Target, a STAS/SEC14 domain-containing protein from Alphaproteobacteria: MPVHWTIEPDRDLVTVVAEGEVTCSELVAMVDALHERDAHGYRKLYDGGRSIMRMTQDEVLLLGVYMRAEHARSPMGPMAAILPEVDSEILARLLGMVALADRPFRLFAKRERALKWLLALPPARHPSERVGQ

Starting antibody Fv: VH: EVQLQESGPSLVKPSQTLSLTCSVTGDLVRFHRWSWIRKFPGNKLEYMGYINPFEQTKYHPSLKSRISITRDTSKNQHYLQLSSVTTEDTATYYCANNYPEYWGEGTLVTVSA VL: DIVLTQSPATLSVTPGDSVSLSCRASQSVSYYLHWYQQKSHESPRLLIKYINELESGIPSRFSGSGSGTDFTLSINSVETEDFGMYFCQQSLSTLATFGGGTKLEIK

Here is the predicted structure of the unmutated complex.
Amino acid sequence: MPVHWTIEPDRDLVTVVAEGEVTCSELVAMVDALHERDAHGYRKLYDGGRSIMRMTQDEVLLLGVYMRAEHARSPMGPMAAILPEVDSEILARLLGMVALADRPFRLFAKRERALKWLLALPPARHPSERVGQ
Amino acid sequence: EVQLQESGPSLVKPSQTLSLTCSVTGDLVRFHRWSWIRKFPGNKLEYMGYINPFEQTKYHPSLKSRISITRDTSKNQHYLQLSSVTTEDTATYYCANNYPEYWGEGTLVTVSA
Amino acid sequence: DIVLTQSPATLSVTPGDSVSLSCRASQSVSYYLHWYQQKSHESPRLLIKYINELESGIPSRFSGSGSGTDFTLSINSVETEDFGMYFCQQSLSTLATFGGGTKLEIK
């Protein structure tokens, strides 16, 4: 499995490490697993600096539509991502996908700065989670 | 406006394969998660499984050796196949999106010798 | 597997009564709890999503409450059109599960 994650409920944080070849199917499986763990709204640190994205342009489109539908169904938390430097063409396609999402998203070169930025932001909360607050 | 319509046989014999089609209008099957749900004669609802835009499927554990959900994006349809049926598979079958908002009209399938 | 237990199984009331239907989950479902109405020979109709969000077109006499494992559907001043089956459903799991239902019937 090139995509691994750990969940820290006390920090509302998911840390994802991606190494090797990563497919859209693996990212969707991760999103589904995080949803089932009630971590959909958690902050997400995606460290993919050692990954290779194995995605077609059509698959990137489908991933974007899927992520938008998931965000509309249940608000996804802010994301800090570290991507391989050589993926500038893939980056442009991913930024197009993310620009259509209504969530904080930012790219970083290093994990420490990504985590600092991410922890300064609140996790996403569904309006129904505010009942009794 | 999204509309879903089930079609297929209303009577199936034991040991045969039940095959149903869901035709979708008002949205594209390609981009969404689509599911099948059945209602037994005693009003019990069972979520059978789904297919997503990447052709990944997930099935109710009691069905996973007998169930197949597939799709044809050129026809804007998705399908249910349930093999080796018994009289206990008699139910009203609904197709639905994985958001809880849109259900088909349902089709009664009776499994009888 | 997340089991949803609805009670009572049947609730007999006179129009104008106010009622509460219970749904109890075997483990926390967070806010991923929804309510459906199903009348005879009809498909299920979504009433309330995410505990307490009233679906468009549903009368304000319907409301939902609860959290985690304990949820309630309330109908203030039941009308004759409200009789039928009511189901809760959780969507925390990607394989949803439904409660066994409560039949709301005229006394």

The site was largely helical. On the target, it comprised a hydrophobic patch (Cys24, Val28, Leu62, Leu63, Val65, Tyr66), a mostly acidic stretch (Asp32, His35, Glu36, Asp38), and a polar flank (Glu70, Arg73, Ser74, His126, Ser128, Glu129). Binder residues are marked VH or VL and numbered sequentially along each chain; unmarked residues are the target's. Nothing was measured in a lab: structures and outcomes alike were computed.

## Mutant 1

With VH Phe54 to Tyr and VL Leu92 to Ile, the modelled interface deteriorated sharply. The tyrosine stayed in the hydrophobic patch, adding hydrogen bonds to the Glu59 and Leu63 backbones. VL Leu92 had packed against Glu36 and Asp38 and hydrogen-bonded through its backbone to His35, whereas isoleucine only grazed them. Branching close to the backbone may have fitted poorly there.

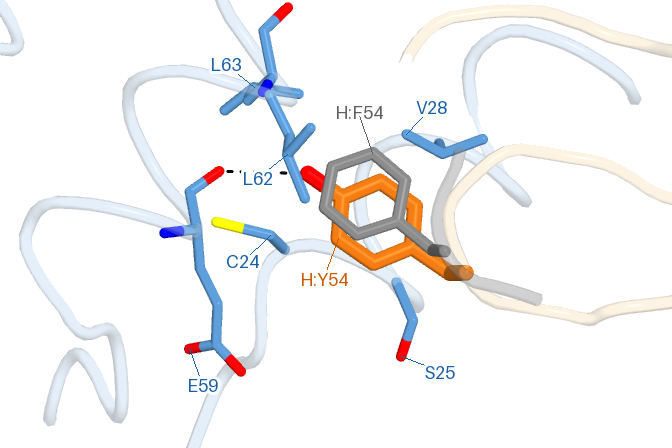
VH Phe54 to Tyr beside Cys24, Val28, Glu59, Leu62 and Leu63, with the old side chain gray, the new one orange and target residues blue. Only one of the repeated predictions is pictured each time, with dashes for its possible hydrogen bonds; the text counts only contacts that most of the models share.

## Mutant 2

VH Pro53 to Glu with VL Leu95 to Trp was predicted to be very damaging. The proline had rested on Tyr66, while the leucine had hardly reached Glu36. The mutant could not be placed reliably, so a charge beside the hydrophobic patch and excess bulk in CDR-L3 remained only possible explanations.

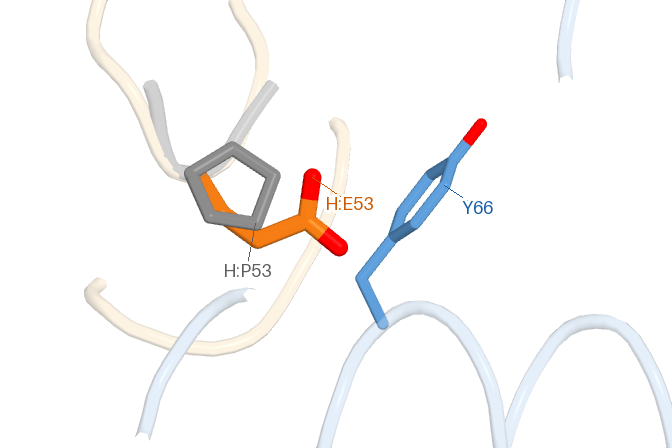
VH Pro53 to Glu near Tyr66.

## Mutant 3

The edits VH Tyr99 to His and VL Leu92 to Met made the modelled interface deteriorate. Histidine lay against Arg73, as tyrosine had. Methionine kept the Asp38 contact but lost the Glu36 packing and the backbone bond to His35, making the VL edit the likelier cause.

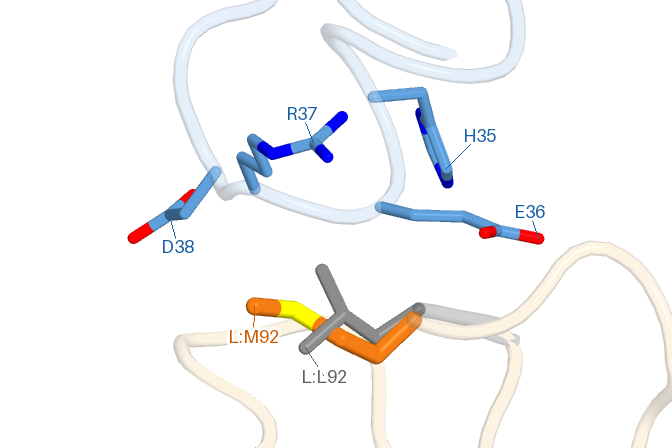
VL Leu92 to Met near His35, Glu36 and Asp38.

## Mutant 4

VH Tyr99 to Asp and VL Tyr31 to His were together predicted to be tolerated. Aspartate replaced packing on Arg73 with a salt bridge. Histidine, also a polar ring, preserved the hydrogen bond to Ser74 and the packing on His126 and Glu129. Hydrogen bonds from VL Tyr32 to Ser74 and VL Asn52 to Ser128 disappeared, perhaps offsetting any gain.

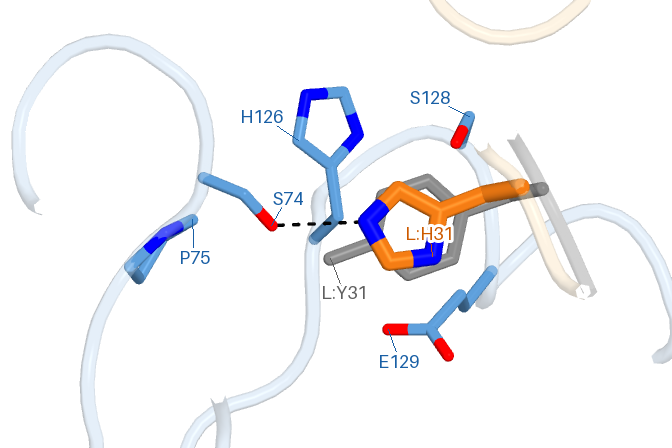
VL Tyr31 to His among Ser74, His126, Ser128 and Glu129.

## Mutant 5

Combining VL Leu92 to Glu with VL Ser93 to Gly was predicted to be severely damaging. No dependable binding geometry emerged. Glutamate would have brought a negative charge to where leucine met Glu36 and Asp38, inviting repulsion. The serine had made little contact, but glycine could have loosened the loop.

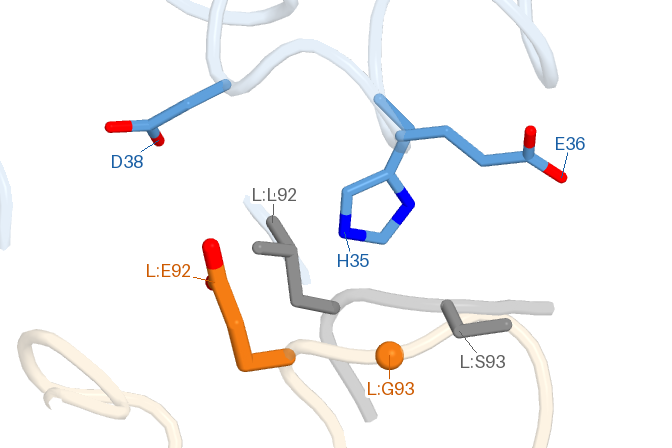
VL Leu92 to Glu and VL Ser93 to Gly near His35, Glu36 and Asp38.

## Mutant 6

With VH Arg33 to Lys and VL Thr94 to Arg, the modelled interface improved, and this mutant became the parent sequence. VH Arg33 had formed a salt bridge with Asp32 and a hydrogen bond to Tyr66; lysine held no stable contact. VL Arg94 gave up threonine's side-chain hydrogen bond to Glu36 but kept the backbone one, packed on His35 and formed salt bridges with Asp32 and Glu70. A long cation reaching two acids plausibly drove the gain, though neither edit was tested alone.

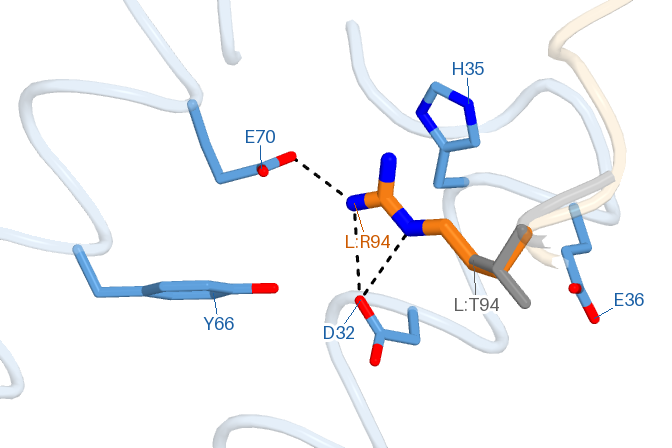
VL Thr94 to Arg among Asp32, His35, Glu36 and Glu70.

## Mutant 7

The modelled interface deteriorated markedly after VH Phe54 to Thr and VL Ser30 to Val. Threonine hydrogen-bonded to Ser25 but no longer reached Leu62 or Leu63, presumably being too short to cover the patch. Valine touched Asp38 without serine's hydrogen bond. The salt bridge from VH Lys58 to Glu36 and the bond from VL Leu92 to His35 also went, although VL Arg94 gained a bridge to Glu36.

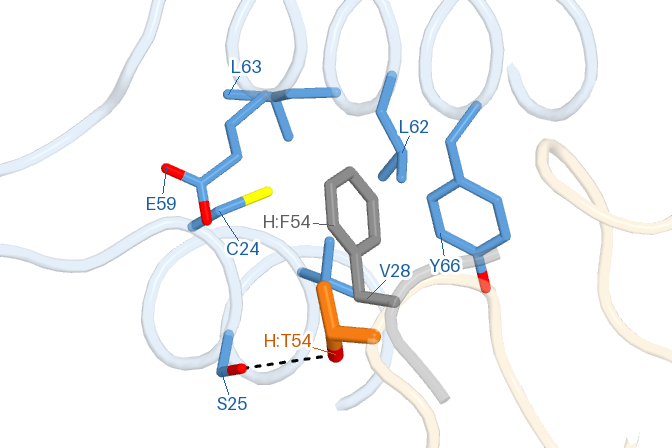
VH Phe54 to Thr beside Cys24, Ser25, Val28, Leu62 and Leu63.

## Mutant 8

Pairing VH Asn98 to Ser with VL Ser30 to Met was predicted to be highly damaging. In the parent sequence, the asparagine hydrogen-bonded to Arg73 and the serine to Asp38. Methionine has no hydroxyl to offer that acid, but the mutant's position on the target was too uncertain to show which edit mattered.

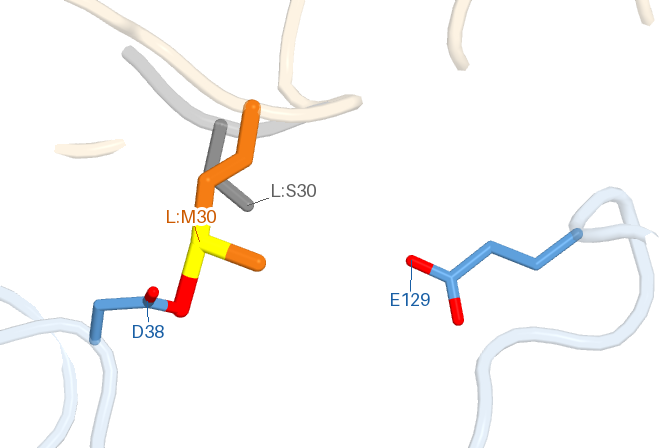
VL Ser30 to Met near Asp38 and Glu129.

## Mutant 9

VH Phe31 to Gly with VH Phe54 to Tyr left the modelled interface about level. Glycine gave up nearly all packing on Leu62 and Val65, while tyrosine again bonded to the Glu59 and Leu63 backbones. VH Lys33 picked up Asp32 and Tyr66, and VH Gln56 lost its bond to Ser25. Since tyrosine was accommodated here, the VL edit looked the more likely liability in mutant 1.

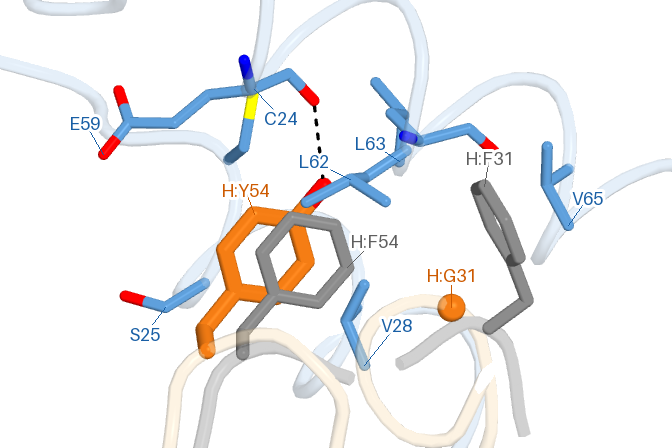
VH Phe54 to Tyr and VH Phe31 to Gly beside Val28, Glu59, Leu62, Leu63 and Val65.

## Mutant 10

VH Phe31 to His together with VH Tyr99 to Gly was predicted to be advantageous, and both edits entered the parent sequence. Histidine kept Val65 but released Leu62, and glycine scarcely met Arg73. The gains lay elsewhere: VH Lys33 formed a salt bridge with Asp32 and packed on Tyr66, and VH Phe54 added Glu59. Smaller side chains may have let VH settle differently, but the same VH Lys33 contacts had brought no net gain in mutant 9, so the explanation stayed incomplete.

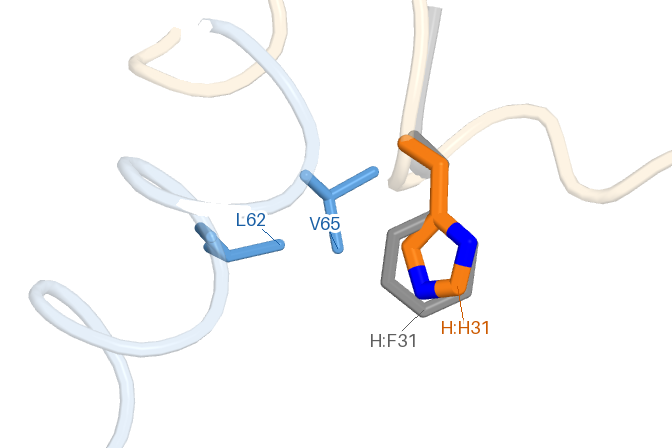
VH Phe31 to His near Leu62 and Val65.

## Mutant 11

After VL Asn52 to Leu and VL Ser93 to Glu, the modelled interface was essentially unchanged. Leucine traded a hydrogen bond to Ser128 for packing on Ser128 and Val131, and VL Ile51 also reached Ser128. Like serine, the glutamate only brushed Glu36, which may explain why its charge was accommodated. Neither edit was kept.

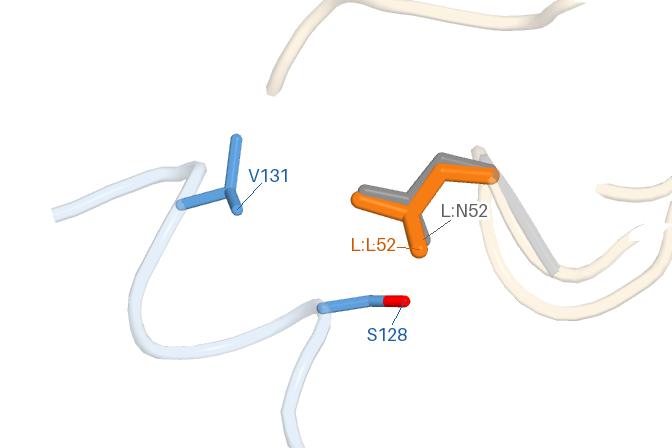
VL Asn52 to Leu beside Ser128 and Val131.

## Mutant 12

The pair VH Arg30 to Val and VH Phe54 to Leu caused the modelled interface to deteriorate steeply. Valine lost arginine's packing on Leu62. Leucine retained Cys24 and Leu62 but let go of Val28, Glu59 and Leu63, although VH Gln56 now touched Val28. Hydrophobicity alone seemed insufficient, and the patch probably needed the breadth of a ring.

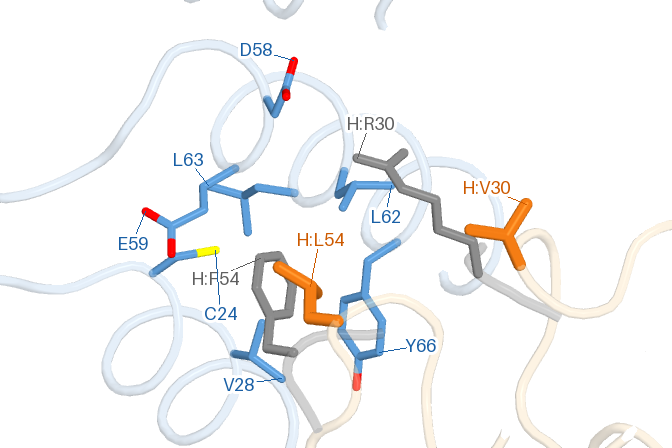
VH Phe54 to Leu and VH Arg30 to Val near Cys24, Val28, Glu59, Leu62 and Leu63.

## Mutant 13

VH Gly99 to Ile plus VL Leu92 to Asn was predicted to be strongly damaging. The complex had no trustworthy arrangement. Isoleucine might have crowded Arg73, which glycine hardly touched, and asparagine might have failed to reproduce leucine's fit against His35, Glu36 and Asp38.

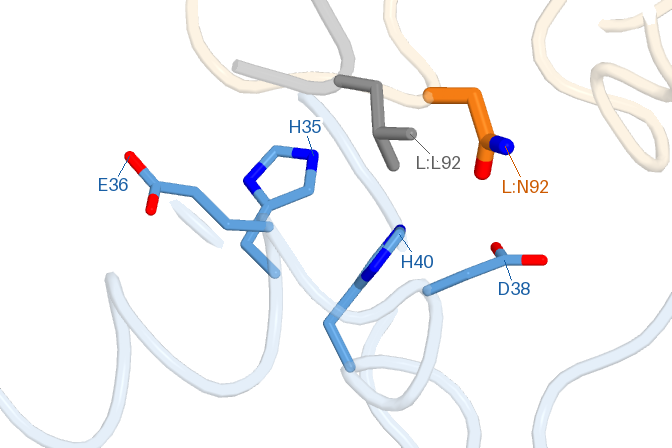
VL Leu92 to Asn near His35, Glu36, Asp38 and His40.

## Mutant 14

Introducing VH Phe54 to Tyr and VH Gln56 to Met was predicted to be tolerated, without a gain. Tyrosine once more covered the patch and bonded to the Glu59 and Leu63 backbones. Methionine still lay against Ser25 but lacked glutamine's hydrogen bond to its backbone. These effects may have cancelled, or each may have been small.

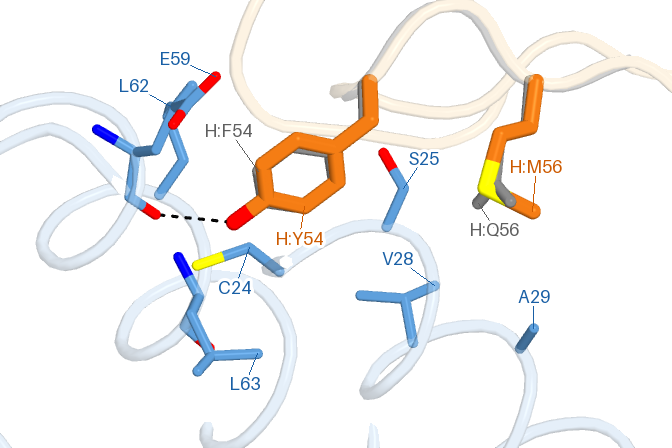
VH Phe54 to Tyr and VH Gln56 to Met beside Ser25, Val28, Glu59, Leu62 and Leu63.

## Mutant 15

With VL Ser30 to Asn and VL Tyr31 to Thr, the modelled interface deteriorated greatly. Asparagine preserved the hydrogen bond to Asp38. Threonine, however, touched only Glu129, whereas tyrosine had also bonded to Ser74 and packed on His126 and Ser128. VL Tyr50 and VL Asn52 lost their bonds to Ser128, and VH Glu101 its salt bridge with Arg73, despite new hydrogen bonds elsewhere. The missing ring was the more plausible cause.

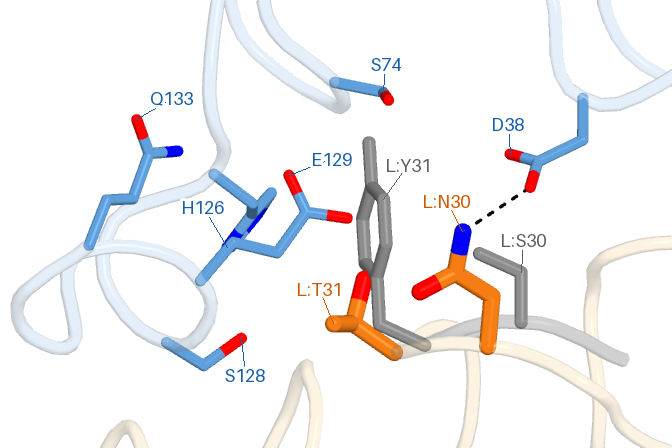
VL Tyr31 to Thr and VL Ser30 to Asn near Asp38, Ser74, His126, Ser128 and Glu129.

## Mutant 16

VH Tyr50 to Phe with VH Asn98 to Gly had little effect on the modelled interface. The tyrosine had only skimmed Asp32, and phenylalanine made no lasting contact. Glycine lost asparagine's packing and backbone bond with Arg73, and VH Lys33 released Asp32 and Tyr66. These contacts therefore seemed dispensable, and the parent sequence stayed as it was.

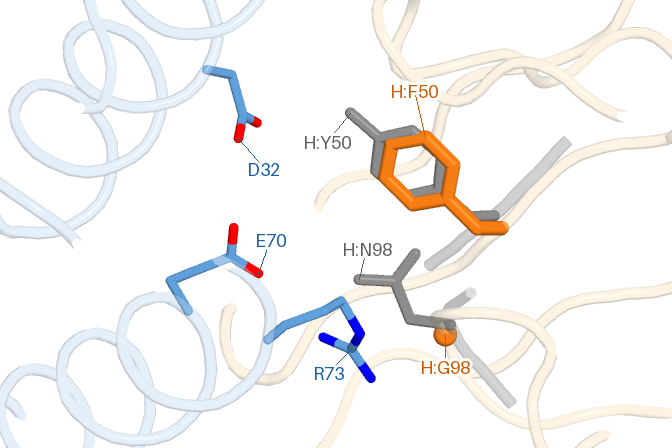
VH Asn98 to Gly and VH Tyr50 to Phe near Asp32, Glu70 and Arg73.

## Final design and target preferences

The best design was mutant 10, carrying VH Phe31 to His, VH Arg33 to Lys, VH Tyr99 to Gly and VL Thr94 to Arg. Its interface was confidently modelled and greatly improved over the start.

Final sequence: VH: EVQLQESGPSLVKPSQTLSLTCSVTGDLVRHHKWSWIRKFPGNKLEYMGYINPFEQTKYHPSLKSRISITRDTSKNQHYLQLSSVTTEDTATYYCANNGPEYWGEGTLVTVSA VL: DIVLTQSPATLSVTPGDSVSLSCRASQSVSYYLHWYQQKSHESPRLLIKYINELESGIPSRFSGSGSGTDFTLSINSVETEDFGMYFCQQSLSRLATFGGGTKLEIK

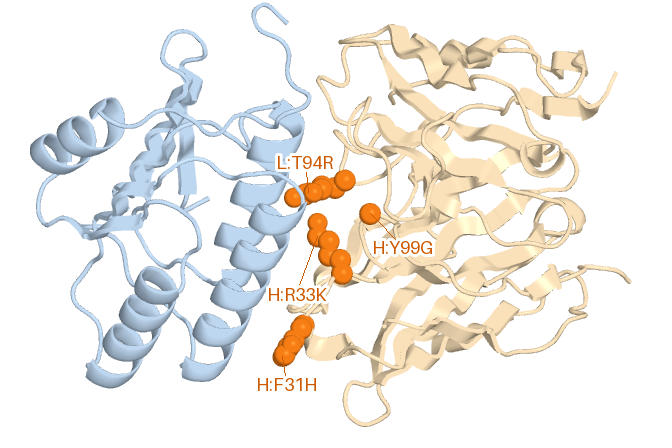
The whole final complex, with the target pale blue, the binder pale orange and side chains that differ from the start as orange spheres.

Because edits came in pairs, preferences at single positions remained inferences. The predictions favored an aromatic ring, Phe or Tyr, at VH 54 over the hydrophobic patch, and a polar ring, Tyr or His, at VL 31 against Ser74 and His126. Along the acidic stretch, they favored Arg at VL 94 reaching Asp32 and Glu70, Leu at VL 92, and Ser at VL 30 bonding to Asp38. Every mutant that replaced either of the last two fared worse.

VH 31 and VH 99 needed no large ring, and VH 56, VH 98, VL 52 and VL 93 each accommodated a different side chain. The predictions argued against smaller, nonaromatic residues at VH 54 or VL 31 and an acid at VL 92, and less clearly against disturbing VH Pro53 or VH Arg30 at the hydrophobic patch.